Interviewer: The target is an acylphosphatase from Candidatus Gottesmanbacteria, possibly one domain of it: MKRVRAHVFISGDVTGVGYRAWTVREATRLELKGWVRNADRNLVELVCEGAEDIVNKYIDICKNGPETSLVADIEVKWEKTGDDLAGFEIRY

The starting binder is a nanobody, numbered sequentially: QVQLQESGGGLVQAGGSLRLSCAASGGTSSIKYMAWFRQAPGKAREFAAGILVRFGSTDYEDSVKGRFTISRDNAKNTMYLQMNSLKPEDTAVYYCAAIVRLTVPPYYEEGAYDYWGKGTQVTVSS

The predicted pose of the binder on its target:
């Protein structure tokens, strides 16, 4: 499966509810590389890179989120892959 | 239906600057991503710069990074391309394009785009 890189913008009740930590755990379980941050109030921004089918699965997982969150909308920008990512971490 | 109209093209000497505009009308609230493509004589049309409408994230083709700046005025539904330090190889027809829904093809592929402008000629003389 080809490798892809998704730049994802997630809006809703997603800050202060454990969403970022949850996204790291899910990405780590799926062996994806990338990062996640709170970009603004009610906005989480993440980048993930890996096999296309796994990245798509991860995006679907992010649409649901943990029970403490409410995802209102998700936008995905597909980018060129690179060698600049190692692991999956929270950025501040 | 979205309509895109470019303006600001013209003739300029190498090292000069131009600012292109793309005015969007019609169902503009559905626009997710806007971009400039360019087509040099005898070449394929290729991505130059783009902007994610809601969140403002920008993307640039390597040959224009640092020289071109894309921006958007959301209130006017108008996208701009500030082109500085122009070179003869920047000579092309510049097209405005828009994605109105999430697509599978990446932003740098023509197939991702739902609407296109007619293009505006930019000519950079030596």

Where does it sit?

Designer: Mainly on the target's strands, around F9, L43 and D73 to W78. From the binder's CDR2, L52 and F55 cover target F9, R54 pairs with D73, and S57 and D59 engage K77. CDR3 lies along the target's W78 to K80. All structures and outcomes here are computed, not measured.

Interviewer: Does V53K make this binder stickier?

Designer: No, less sticky, the prediction says. V53 in CDR2 has no steady target contact, yet with lysine the candidate has no reliable placement. The contacts don't explain why.

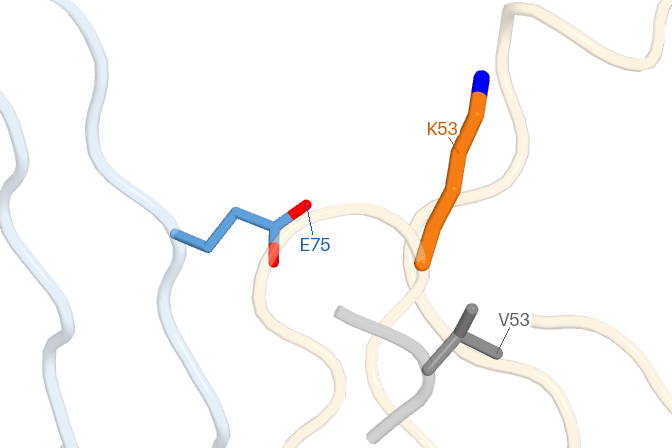
V53K near target E75, with the old side chain gray, the new one orange and target residues blue. Each close-up shows one of several predicted models, with close polar atoms joined by dashes; the text goes by what most predictions agree on, which may be fewer bonds.

Interviewer: Rank Y108L against the baseline, our best design so far.

Designer: The baseline is predicted to bind more strongly. This CDR3 tyrosine rests against target E79 and K80, and the leucine candidate docks uncertainly. A purely hydrophobic side chain may suit those charged neighbours poorly.

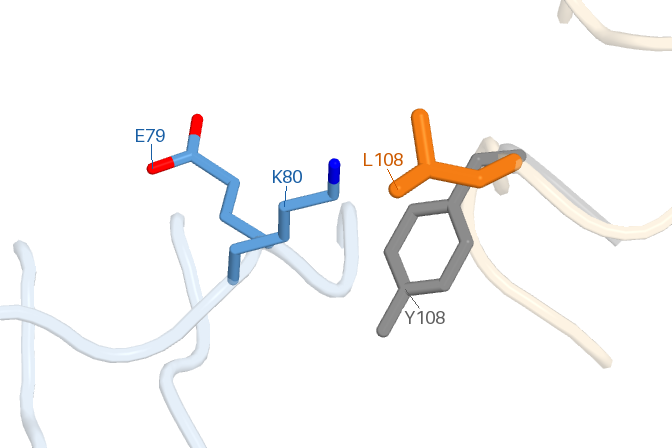
Y108L overlaid on the earlier pose, beside target E79 and K80.

Interviewer: How would binding shift with F55V?

Designer: It would likely weaken. The binder's ring lies against target F9, L43 and E75. Valine is probably too short to cover that patch, and no convincing complex emerges.

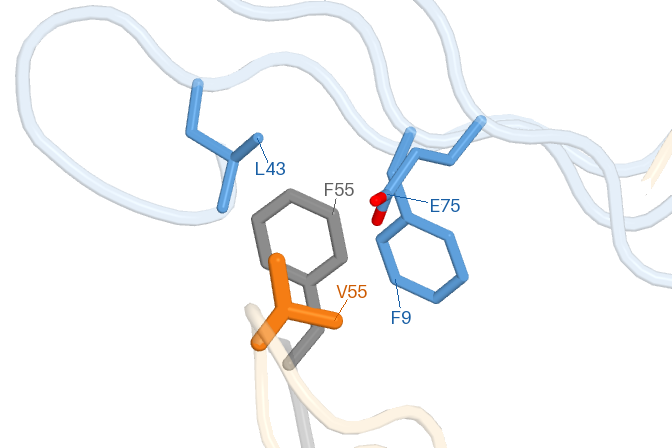
F55V with target F9, L43 and E75.

Interviewer: After F55W, does it bind more or less avidly?

Designer: More avidly, by prediction. Tryptophan keeps target F9 and L43, reaches S11 and hydrogen-bonds to E75, while binder L102 also gains contact with E75. A broader ring with a hydrogen-bond donor plausibly suits this partly polar patch in the current pose. This becomes the baseline.

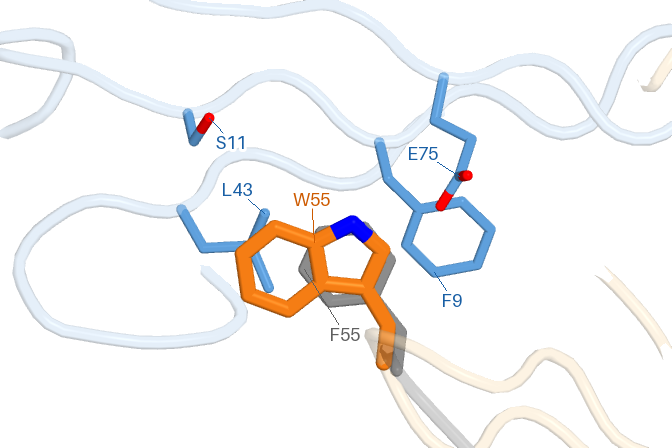
F55W with target F9, S11, L43 and E75.

Interviewer: Is R54N/L102W predicted to be an improvement?

Designer: No, a large step backward, with no dependable pose. Asparagine cannot keep R54's salt bridge to target D73, and tryptophan adds bulk where CDR3's L102 meets target E75 and V76. Either could be responsible.

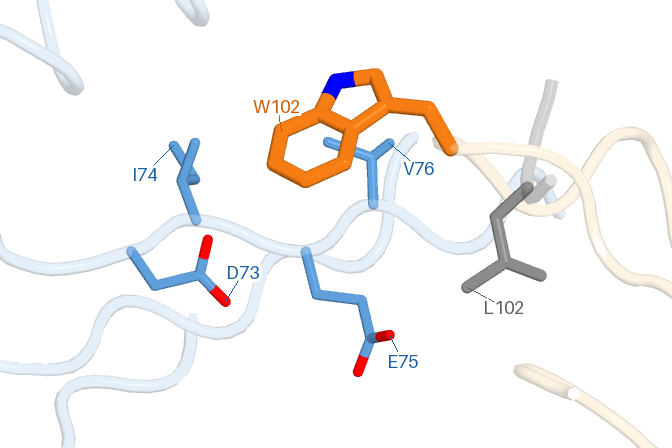
L102W overlaid on the earlier pose, with target D73 to V76.

Interviewer: Does L52F/T103V make it stickier?

Designer: No, it is predicted to be far less sticky, and its position becomes uncertain. Binder L52 sits against target F9, where a ring may crowd the fit. T103 in CDR3 only grazes target W78. The two effects can't be separated.

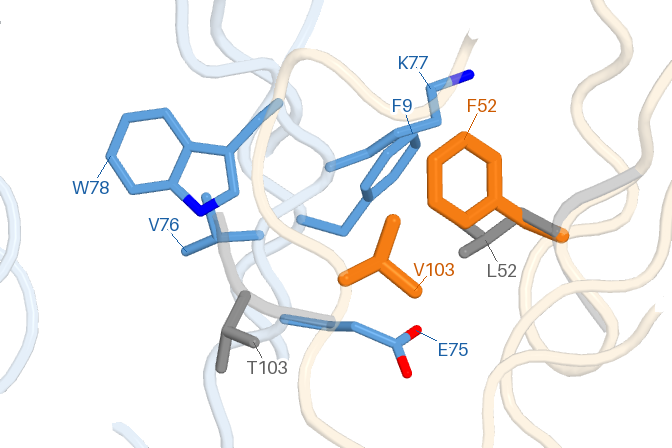
L52F/T103V overlaid on the earlier pose, with target F9 and E75 to W78.

Interviewer: Which binds more strongly, Y107H or the baseline?

Designer: The baseline, by a wide predicted margin. This CDR3 tyrosine spans target K77, W78 and E79. The histidine candidate finds no settled position, perhaps because its smaller ring covers too little of that stretch.

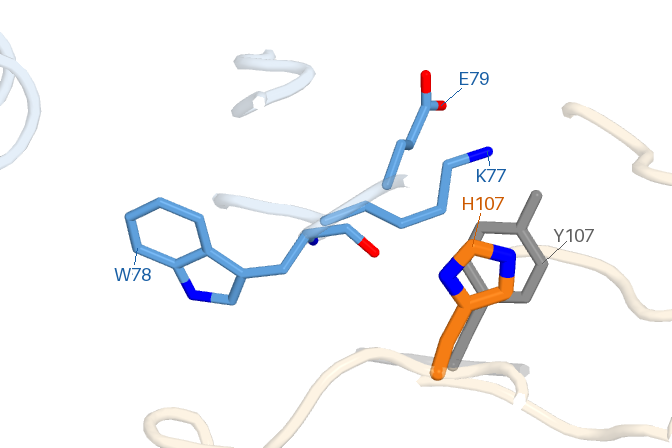
Y107H overlaid on the earlier pose, with target K77, W78 and E79.

Interviewer: What shift would W55F/V104K bring?

Designer: Binding would probably weaken sharply, and the docking is unreliable. Phenylalanine gives up the side-chain donor for target E75, while lysine puts a charge where CDR3's V104 lies against target W78. The starting design docks with F55, so the lysine looks likelier to unsettle the pose.

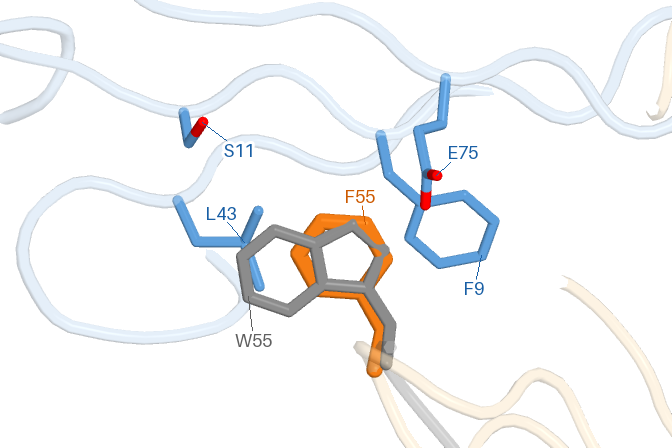
W55F with target F9, S11, L43 and E75.

Interviewer: More or less avid after R54K/W55F/T103Y/V104R?

Designer: Much less avid in the model, with no trustworthy placement. The binder's salt bridge to target D73 loses its arginine, position 55 shrinks, and two larger side chains arrive near target W78. A positive charge at 104 is again suspect, but isn't isolated.

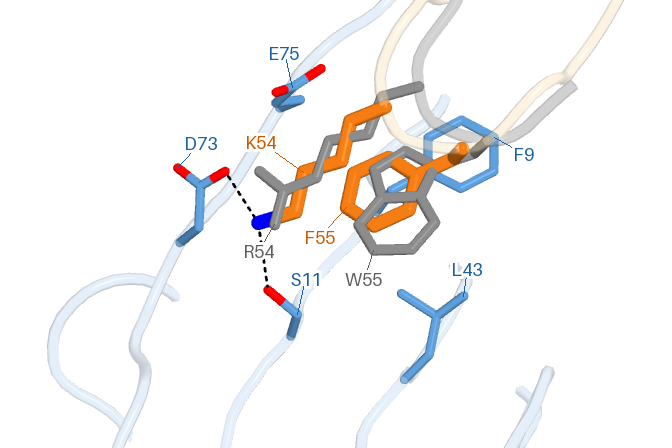
W55F/R54K with target F9, S11, L43, D73 and E75.

Interviewer: Does W55F/V104T/P105L/Y108T improve on the baseline?

Designer: Yes, a large predicted improvement, and it becomes the baseline. T104 keeps valine's contact with target W78, and now hydrogen-bonds to K2 and E52, which valine's side chain cannot do. F55 retains the target's F9, S11 and L43, adds I10 and D73, and bonds to E75 through the backbone. Binder R54 gains a hydrogen bond to the backbone of target I74.

Some contacts fade. T108 only brushes target K80, and binder Y33, L102 and P106 lose packing. L105 makes slight contact with target K2 and W78, where proline had nothing steady. T104 is an attractive explanation, but no substitution earns the credit alone.

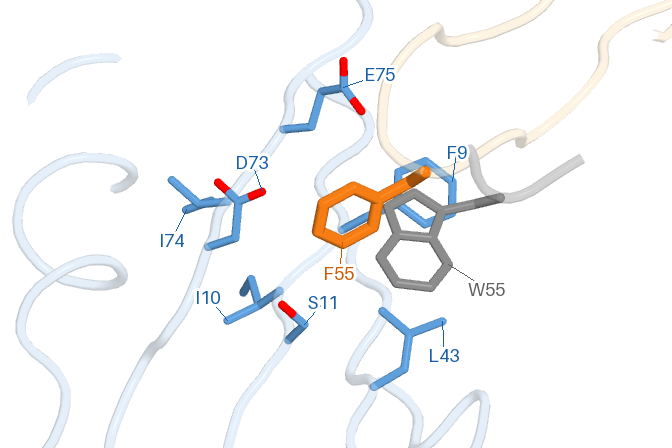
W55F with target F9, I10, S11, L43 and D73 to E75.

Interviewer: Does L105F make it stickier?

Designer: No, far less sticky, as modelled. Like leucine, the ring only skims target K2 and W78. Binder Y107 gains contact with target E79, but loses its packing on W78 and its hydrogen bond to V76's backbone. The extra bulk may reposition CDR3.

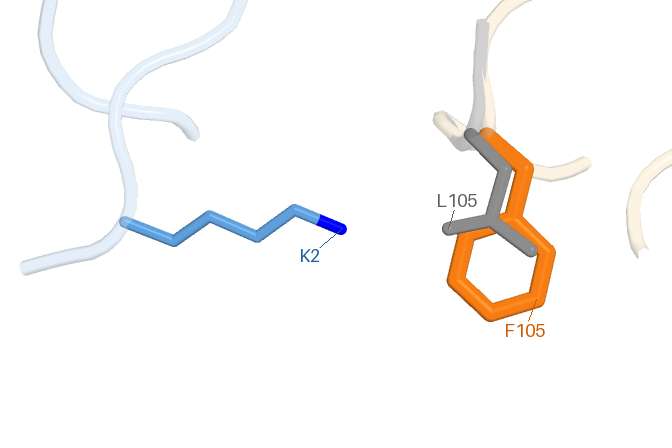
L105F near target K2.

Interviewer: Rank F55W against this baseline.

Designer: The baseline is predicted to bind more strongly. Tryptophan still covers target F9, S11, L43 and E75, but loses I10, D73 and the backbone bond to E75. Binder R54 also loses its bond to target I74. The substitution that helped earlier now hurts, suggesting that the preferred ring size depends on the rest of the interface.

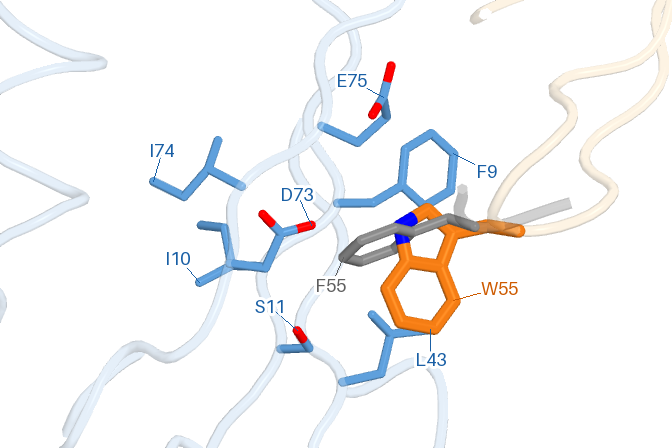
F55W with target F9, I10, S11, L43 and D73 to E75.

Interviewer: How would binding shift with L52N/T104L?

Designer: It would likely weaken greatly, and no clear binding mode remains. Asparagine puts a polar group where L52 meets target F9, E75 and K77, while leucine removes the hydroxyl facing target K2 and E52. Both look like mismatches.

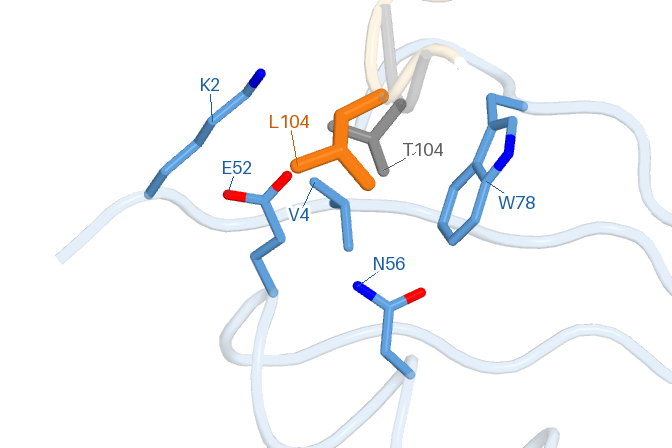
T104L overlaid on the earlier pose, with target K2, V4, E52, N56 and W78.

Interviewer: After D59P/T104S, is it more or less avid?

Designer: Far less avid by prediction, with an uncertain pose. Proline removes D59's salt bridge to target K77 and may distort the binder's backbone. Serine keeps a hydroxyl but lacks threonine's methyl, which may help against target W78. This pair can't tell us whether serine alone is tolerated.

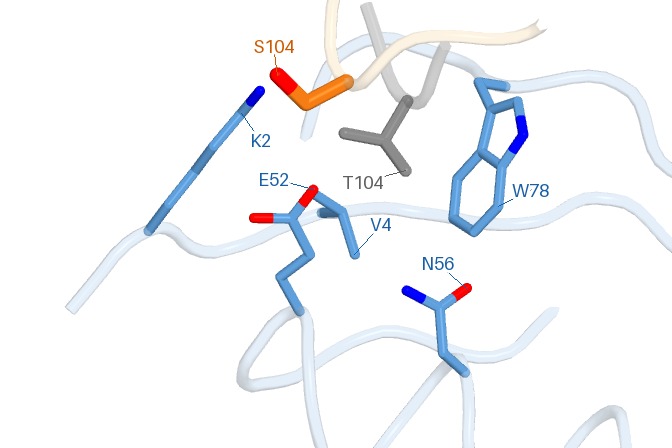
T104S overlaid on the earlier pose, with target K2, V4, E52, N56 and W78.

Interviewer: Is Y33L/F55M predicted to be an improvement?

Designer: No, a major step backward, without a credible placement. Y33 in CDR1 hardly reaches target K77, though it might support the binder's loops. Methionine replaces the flat ring over target F9 and L43 with a flexible chain. Either change may matter.

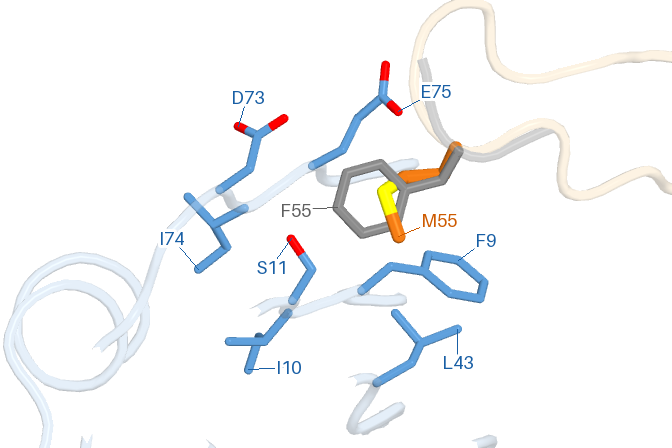
F55M overlaid on the earlier pose, with target F9, I10, S11, L43 and D73 to E75.

Interviewer: Does F55M/T104I make it stickier?

Designer: No, much less sticky in the prediction, although it docks. M55 keeps target F9, D73 and the backbone bond to E75 and adds I74, but loses I10, S11 and L43. I104 nestles against target K2, V4, E52 and W78 without threonine's hydrogen bonds, and binder S57 loses its bond to target K77. The new packing apparently can't offset those losses.

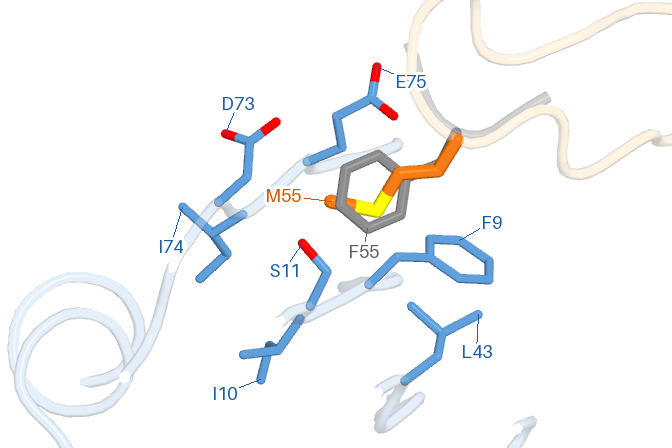
F55M with target F9, I10, S11, L43 and D73 to E75.

Interviewer: Rank V53K/L102D against the baseline.

Designer: The candidate is predicted to be stronger, and is carried forward. K53, like valine here, only grazes target E75, and neither leucine nor aspartate at 102 has a steady target contact. Lysine might benefit from the nearby negative charge, but V53K alone hurt the starting design, and the contacts leave this gain unexplained.

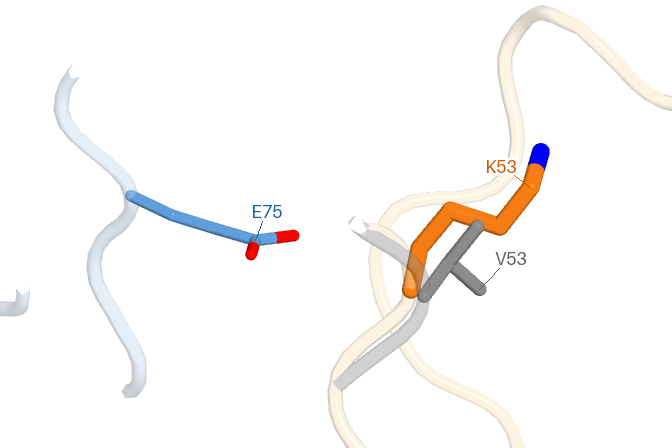
V53K near target E75.

Interviewer: Which design is best overall?

Designer: That last candidate: QVQLQESGGGLVQAGGSLRLSCAASGGTSSIKYMAWFRQAPGKAREFAAGILKRFGSTDYEDSVKGRFTISRDNAKNTMYLQMNSLKPEDTAVYYCAAIVRDTTLPYTEEGAYDYWGKGTQVTVSS

It carries V53K/L102D/V104T/P105L/Y108T, with phenylalanine back at 55. It has a confidently modelled interface and is predicted to bind far better than the start.

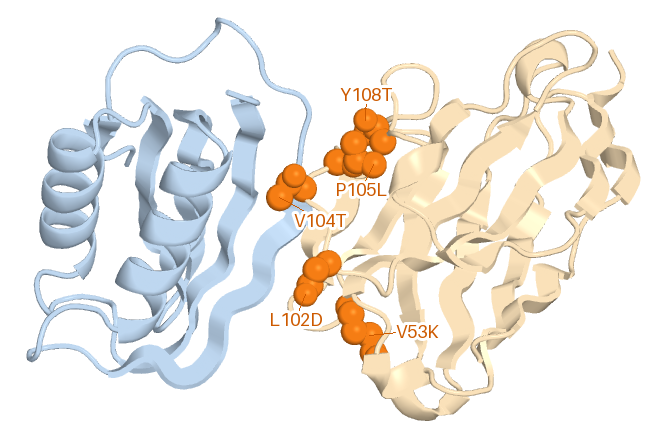
The final complex, target pale blue and binder pale orange, with side chains that differ from the start as orange spheres.

Interviewer: What does this target want from a binder?

Designer: The predictions favor an aromatic ring at binder position 55 over target F9 and L43, specifically phenylalanine with the final CDR3, and leucine at 52 beside it. They favor keeping R54 opposite target D73, and S57 and D59 opposite K77. In CDR3, they favor Y107 along target V76 to W78, and a small, branched, polar T104 that meets W78 while hydrogen-bonding to K2 and E52. Backbone hydrogen bonds to the target's I74 to W78 strand complete the interface.

They disfavor valine at 55, histidine at 107 and phenylalanine at 105. Methionine at 55, positive or larger hydrophobic residues at 104, and replacements at 52, 54 or 59 also look risky, though that evidence comes only from combined substitutions. Because effects can reverse, each substitution needs judging in the design that will carry it.